The target was a Leptospira protein containing a DMP19 DNA mimic C-terminal domain. Its site was a mostly helical surface of aromatic and polar side chains, bordered by loops.

Target sequence: MLISLSESKKSDFGKKDFLKQSKEQKVFSTIWSLESEVNNGGFTQYFSNGSAETVHFLIEALKTIGAEKMAQICSDAIKVAFPKGLPSDPQKISNEASEFPDGVLENLESIDSKFYEYPDNLTELLFDFVSKNSKDFGEIEKTS

The starting design was a two-helix minibinder of 63 residues: SLAEFLEPIYADGKRQLVDARRRLSRARREGAPDAEVRAHQTRVDRLIEMVAEARKMLEELAQ

This is the structural model for those sequences.
């Protein structure tokens, strides 16, 4: 179960905190949320929950850490879920996901299966990215 | 600092792992379908890896 972002107020994963995060921190938060949600309940869960606010950064985040195969899988999921384009408002993304018709749900389950094969080891790539960019993660220390 | 960013992530991952283990145990006890049990097992395995990497990086930063 993905832990609620509202329950993690001391972390930078809150909805408000995500929008204020640096680019590097957004890459981390997006992929951590993707792994947490998809492994728990598939792409449907990822699009439906608070993680919807990360969807616009998802493909860029994956490519940034070198996860090209996962980037393609996630791009396919977005195209299946939002064939007319990804809504700009995360709340609309979440609302539409809660009402996906059975055909979309079936297609997303097929894509979930590809994700579960883990063609890119997201955990290793993500923490390698953090290690290589550790000096750039200092922007979050702005606490007053 | 990177440590201040990672500490709450590590704590959050540990809480999620405890919950994921409880859910796996419940699914097995209640005789859930094999596919559901496998999904719970996958989540536990992924959380173990995620927590281990966060812990490793925090330990390196403390040296």
């Amino acid at each position: 179960m993905l832990i609620s972002l509202s329950e993690s107020k001391k972390s930078d994963f809150g909805k408000k905190d995500f929008l204020k995060q640096s680019k590097e921190q957004k890459v981390f938060s997006t992929i951590w949320s993707l792994e947490s949600e998809v492994n728990n309940g598939g792409f449907t869960q990822y699009f439906s929950n608070g993680s919807a606010e990360t969807v616009h950064f998802l493909i860029e985040a994956l490519k940034t850490i070198g996860a090209e195969k996962m980037a393609q899988i996630c791009s396919d999921a977005i195209k299946v879920a939002f064939p007319k384009g990804l809504p700009s408002d995360p709340q609309k993304i979440s609302n539409e996901a809660s009402e996906f018709p059975d055909g979309v749900l079936e297609n997303l389950e097929s894509i979930d299966s590809k994700f579960y094969e883990y063609p890119d080891n997201l955990t290793e790539l993500l923490f390698d990215f953090v290690s290589k960019n550790s000096k750039d993660f200092g922007e979050i220390e702005k606490t007053s | 600092s990177l440590a201040e960013f990672l500490e709450p992530i590590y704590a959050d991952g540990k809480r999620q792992l405890v919950d994921a283990r409880r859910r796996l145990s419940r699914a097995r006890r209640e005789g859930a379908p094999d596919a559901e049990v496998r999904a719970h097992q996958t989540r536990v395995d992924r959380l173990i890896e995620m927590v281990a990497e966060a812990r490793k990086m925090l330990e390196e930063l403390a040296q």

None of these binders was made or assayed; all structures and outcomes were computed. Each mutant was built on the baseline, the best design up to that point, and compared with it.

The first mutant carried G13I, and predicted affinity worsened sharply. G13, in the binder's first helix, had only grazed target W32, and the mutant could not be placed confidently. A branched side chain probably had no room there.

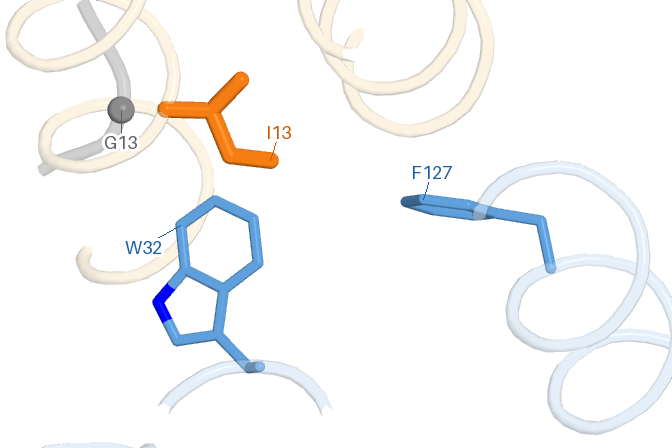
G13I, with the old residue in gray, the new in orange, and target W32 and F127 in blue. Only one of the repeated predictions is pictured each time, with dashes for its possible hydrogen bonds; the description keeps to bonds found in a majority of the models.

Relative to the baseline, L6V gave a poorer predicted binder. L6, in the binder's first helix, had no consistent target contact, and the mutant's pose was uncertain, so contacts did not explain the loss. Valine's lower helix propensity may have contributed.

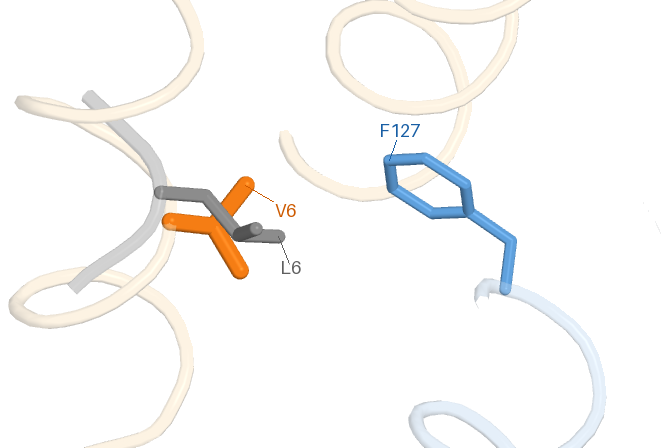
L6V, shown with target F127.

Per the model, F5L with M57L lowered affinity greatly. Binder F5, on the first helix, had rested against target Q25, F28, F137 and I140, and M57, on the second, against target F127, V130 and S131. No reliable pose emerged. Leucine may have matched neither the ring's breadth nor methionine's reach, but either edit could have been responsible.

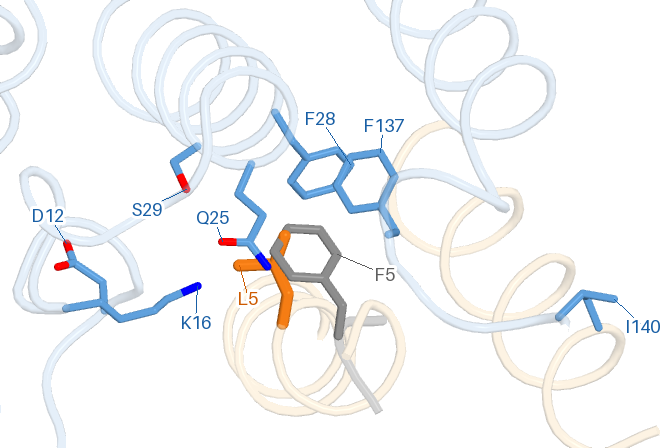
F5L among target residues including Q25, F28, F137 and I140.

Under I9Y, predicted affinity went up substantially, and this mutant became the baseline. On the first helix, Y9 kept isoleucine's contacts with target F13, F28 and W32 and added S29, while binder R46 gained packing against target N39. A ring tipped with a hydroxyl plausibly suited this mix of aromatic and polar neighbours.

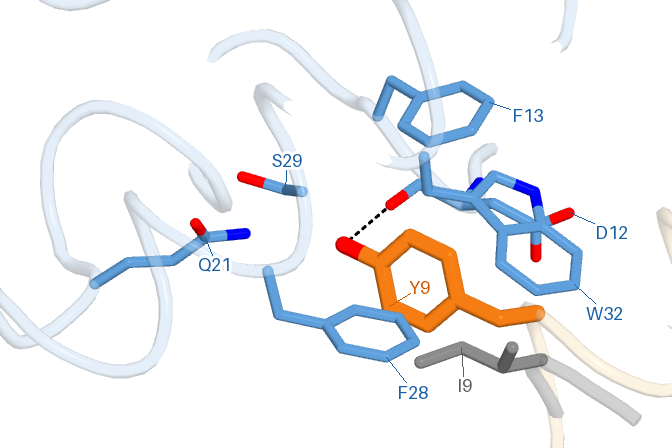
I9Y among target residues including F13, F28, S29 and W32.

F5V with R46L amounted to a large predicted setback. R46, on the binder's second helix, had formed a salt bridge with target E35 and hydrogen bonds to Y118 and T123, which a leucine side chain cannot make. Valine also removed the ring lying against target F28 and F137. The mutant had no dependable pose, and the two effects could not be separated.

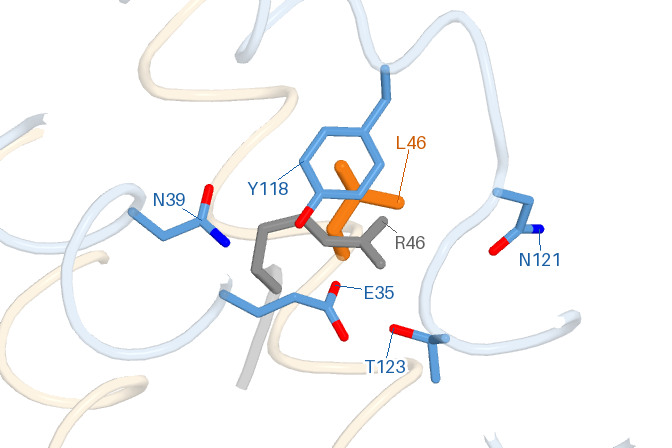
R46L with target E35, N39, Y118, N121 and T123.

R46V with M50F left predicted affinity about as it was, and the pair was not kept. V46 still touched target Y118 but lacked arginine's polar bonds. One helical turn away, F50 retained target W32 and exchanged E35 for F28 and F127. Added aromatic packing may have offset the lost bonds.

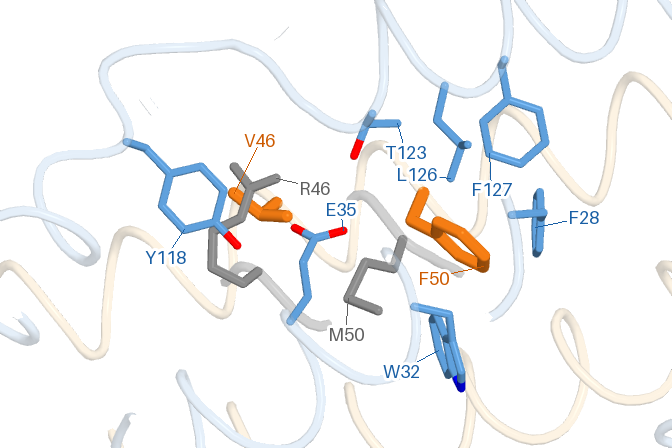
R46V and M50F with target residues including F28, W32, E35, Y118 and F127.

The next mutant combined S1Y and L6E, and computed affinity worsened markedly. The binder's N-terminal S1 had brushed target residues G138, E139 and E141, and in this baseline binder L6 lay against target F28. The mutant's placement was unresolved. A charge beside that ring was a plausible cost, although the tyrosine could also have mattered.

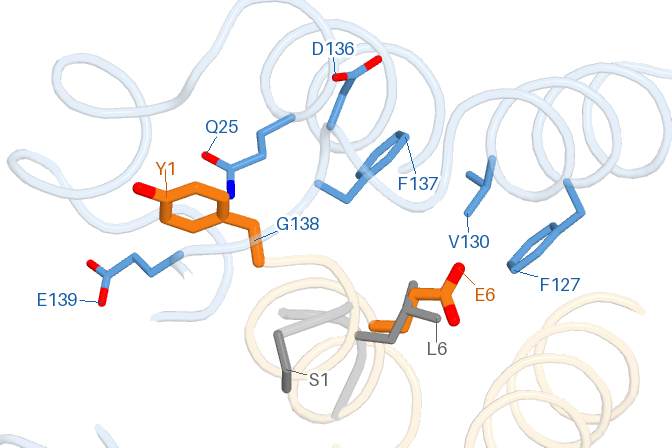
S1Y and L6E laid onto the baseline pose, with target residues including F127, V130, G138 and E139.

Compared with the baseline, S1T with A54L made a far poorer predicted binder. T1 still only grazed target G138 and E139. On the second helix, L54 kept alanine's contact with target F127 and reached W32, but binder R46 lost its hydrogen bond to target Y118, and binder M57 left target S131. The extra bulk may have disturbed a close fit, though neither edit was tested alone.

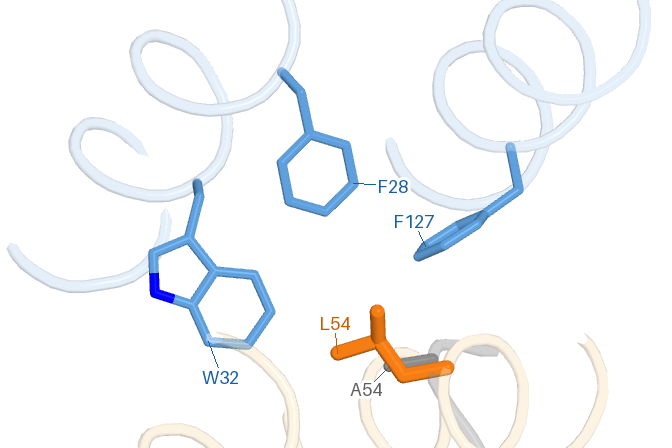
A54L with target F28, W32 and F127.

The model indicated that R21K with E53K reduced affinity considerably. Binder position 21, on the first helix, had no stable target contact with either residue, and K53, on the second, lay against target T123 and F127 as glutamate had. Nevertheless the pose shifted, separating binder Y9 from target S29 and breaking binder R46's salt bridge with target E35. The edited residues' contacts did not explain the movement.

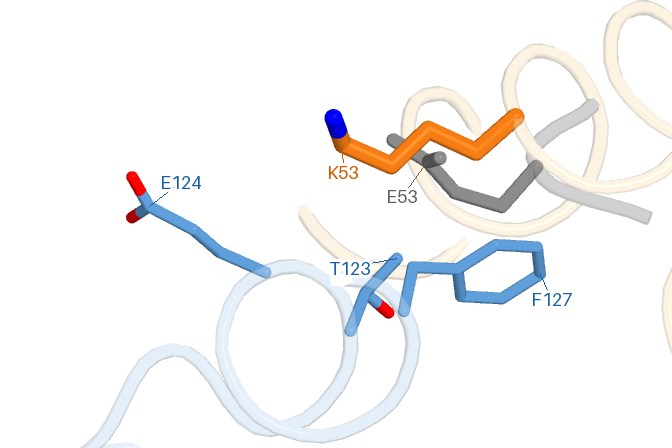
E53K with target T123, E124 and F127.

With M57R, expected affinity went down. Arginine kept target F127 and formed a salt bridge with D128, but gave up methionine's packing on V130 and S131. The binder shifted, and its L2 also lost target V130. The new charge pair apparently did not repay the lost nonpolar fit.

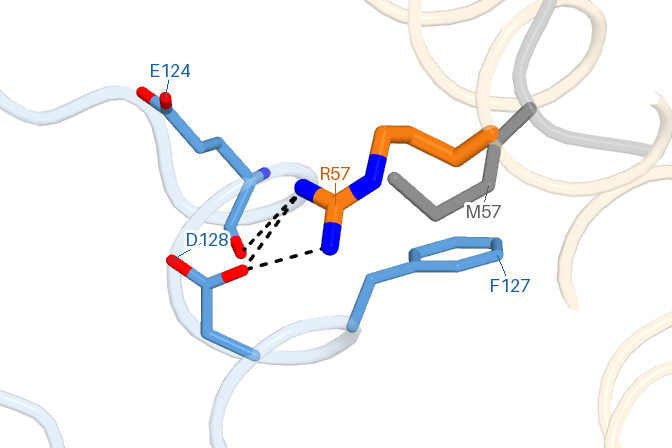
M57R with target E124, F127 and D128, the old binder laid onto the new pose.

S1R was a major setback in the prediction. Serine had only skimmed the target's acidic stretch, and with arginine no confident complex was obtained. Although a positive charge might have seemed suited to target E139 and E141, no benefit appeared, and the contacts left the loss unexplained.

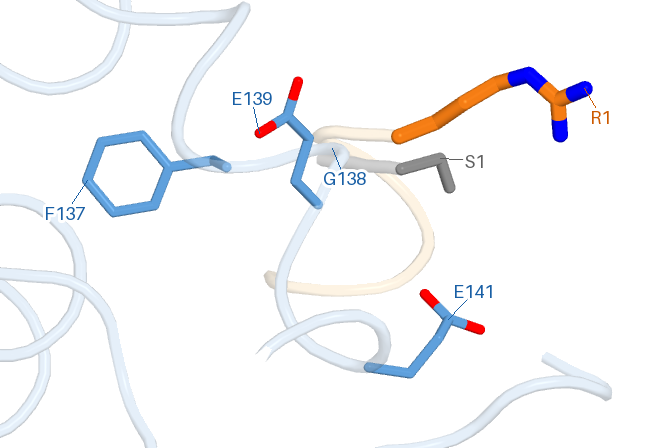
S1R with target F137, G138, E139 and E141.

E53F left modelled affinity essentially unchanged and was not retained. The ring kept target T123 and F127 and added E124. Binder D12 gained a hydrogen bond to target W32, while binder R46 lost its polar bonds to target E35, Y118 and T123, so gains and losses may have cancelled.

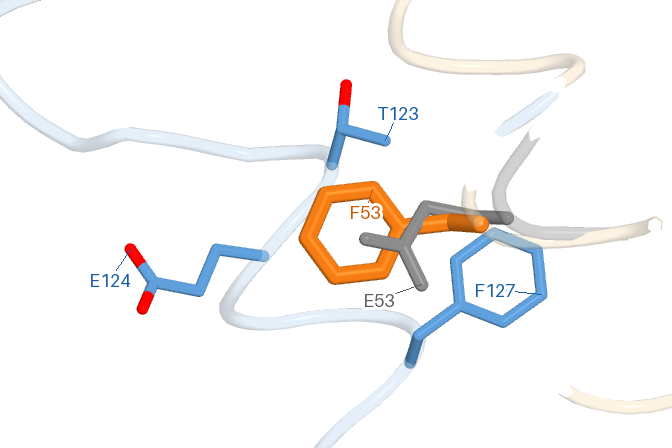
E53F with target T123, E124 and F127.

Another mutant carried M50R and E53V, and predicted affinity worsened severely. Binder M50 had rested on target W32 and E35, whereas R50 made only glancing contact with them and with S36 and T123. V53 stayed against target T123 and F127. The pose moved, taking binder L2 off target S134 and binder Y9 off target S29. A charged group may have been ill suited to the surface around target W32, but the valine's share could not be excluded.

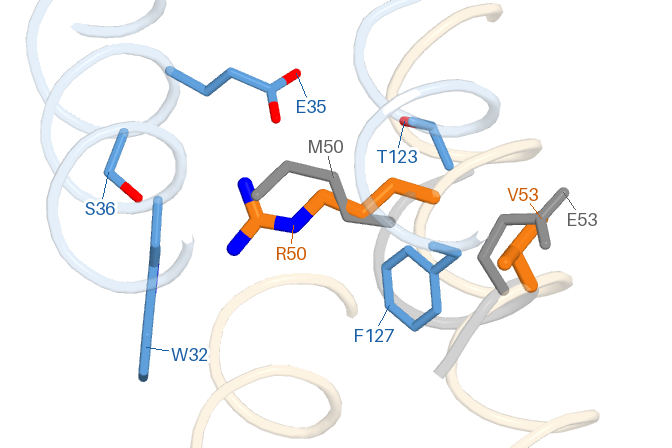
M50R and E53V with target W32, E35, S36, T123 and F127.

Against the baseline, R43W with E53K gave a better predicted binder, and both edits were carried forward. On the binder's second helix, R43 had lain against target N39 and N40, whereas W43 covered E35, S36 and N39. K53 stayed on target T123 and F127. Binder D12 gained a hydrogen bond to target W32 and binder T42 met target Y118, although binder R46 lost its salt bridge. The broad indole was a plausible contributor, but no mutant isolated it.

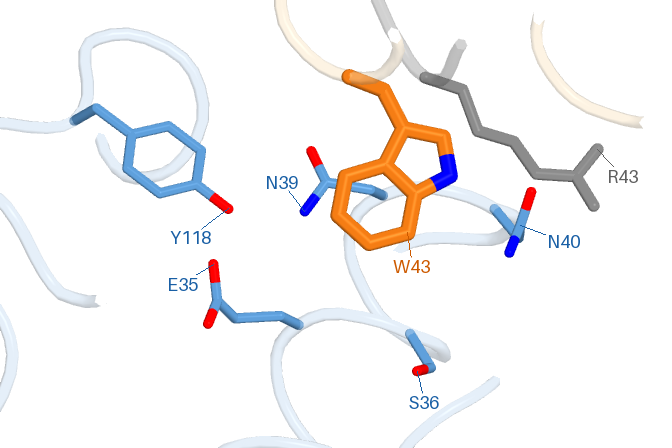
R43W with target E35, S36, N39, N40 and Y118.

According to the model, R23K probably did not alter affinity, and it was set aside. Both side chains hydrogen-bonded from the first helix to target N40, suggesting that either long donor could serve.

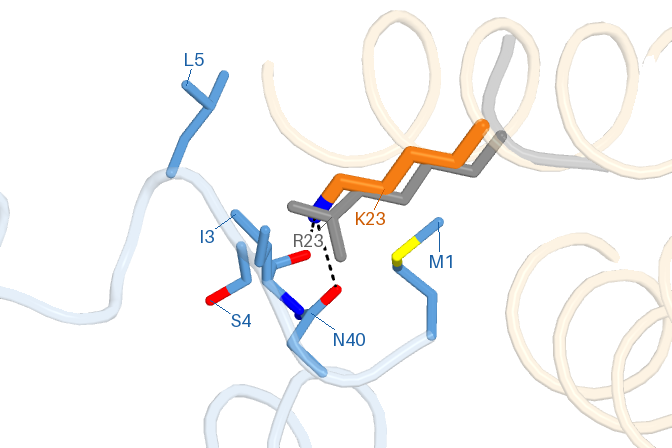
R23K with target M1, I3, S4, L5 and N40.

Under A62Q, computed affinity held steady, and the baseline stood. Near the end of the binder's second helix, neither alanine nor glutamine made a lasting target contact, which likely accounted for the neutral result.

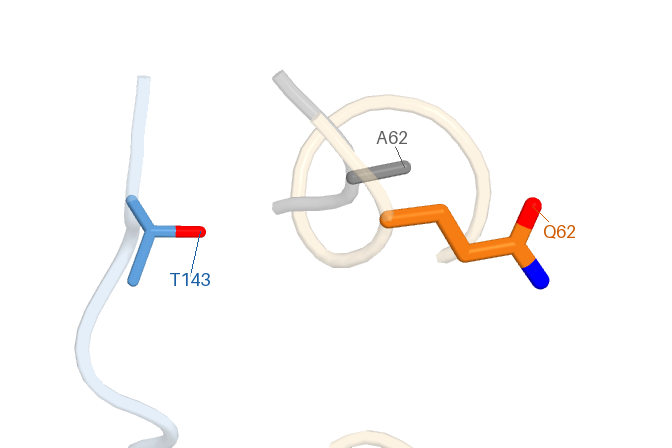
A62Q, shown with target T143.

M50F on its own was a predicted improvement and entered the baseline. Methionine had lain against target W32, E35 and T123. Phenylalanine kept W32 and T123, left E35, and reached target F28 and F127, while binder D12 and L47 also came to rest against target W32. The ring probably filled the space among three target aromatics better than a flexible chain, consistent with its having offset a cost of R46V earlier.

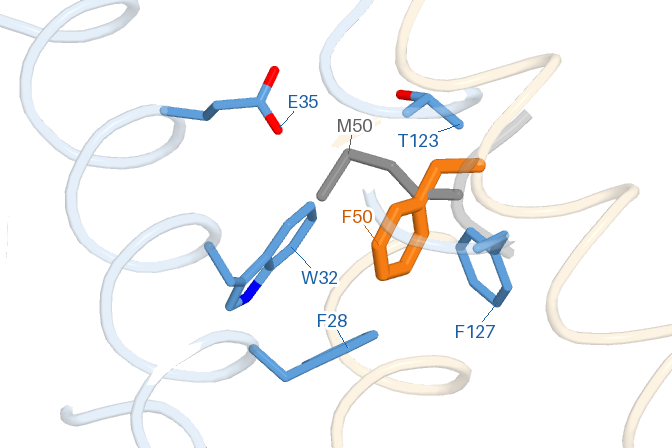
M50F with target F28, W32, E35, T123 and F127.

The best design overall carried I9Y, R43W, M50F and E53K. It had a confidently modelled interface and was predicted to bind far better than the start.

Final sequence: SLAEFLEPYYADGKRQLVDARRRLSRARREGAPDAEVRAHQTWVDRLIEFVAKARKMLEELAQ

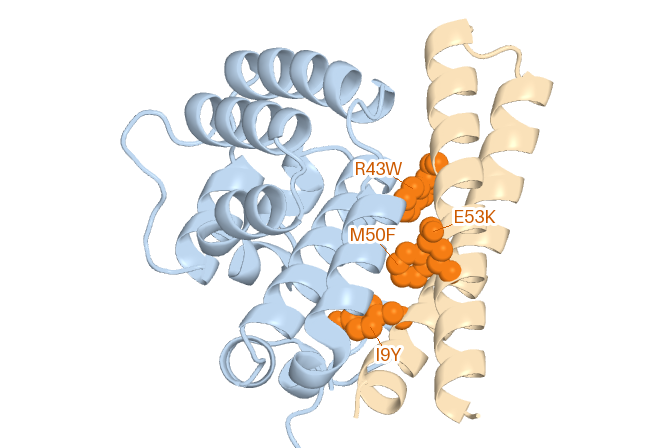
The whole final complex, with the target in pale blue, the binder in pale orange, and side chains that differ from the start as orange spheres.

Overall, the predictions favored aromatic rings at binder positions 9 and 50, together covering target F28, W32 and F127. Nonpolar binder residues L2, F5, L6 and M57 extended that packing toward target V130 and F137. Tryptophan at position 43, over target E35 and N39, was favored in combination with lysine at 53. Polar binder side chains completed the interface: D12, Q16, R23 and E49 hydrogen-bonded to target W32, S36, N40 and N121, respectively, and binder E4 paired with target K142. The predictions disfavored isoleucine in place of G13, valine at 6, and arginine at 1 or 57. Less certainly, because those edits came in pairs, they also argued against removing the ring at 5, enlarging A54, or placing a charge at 6 or 50.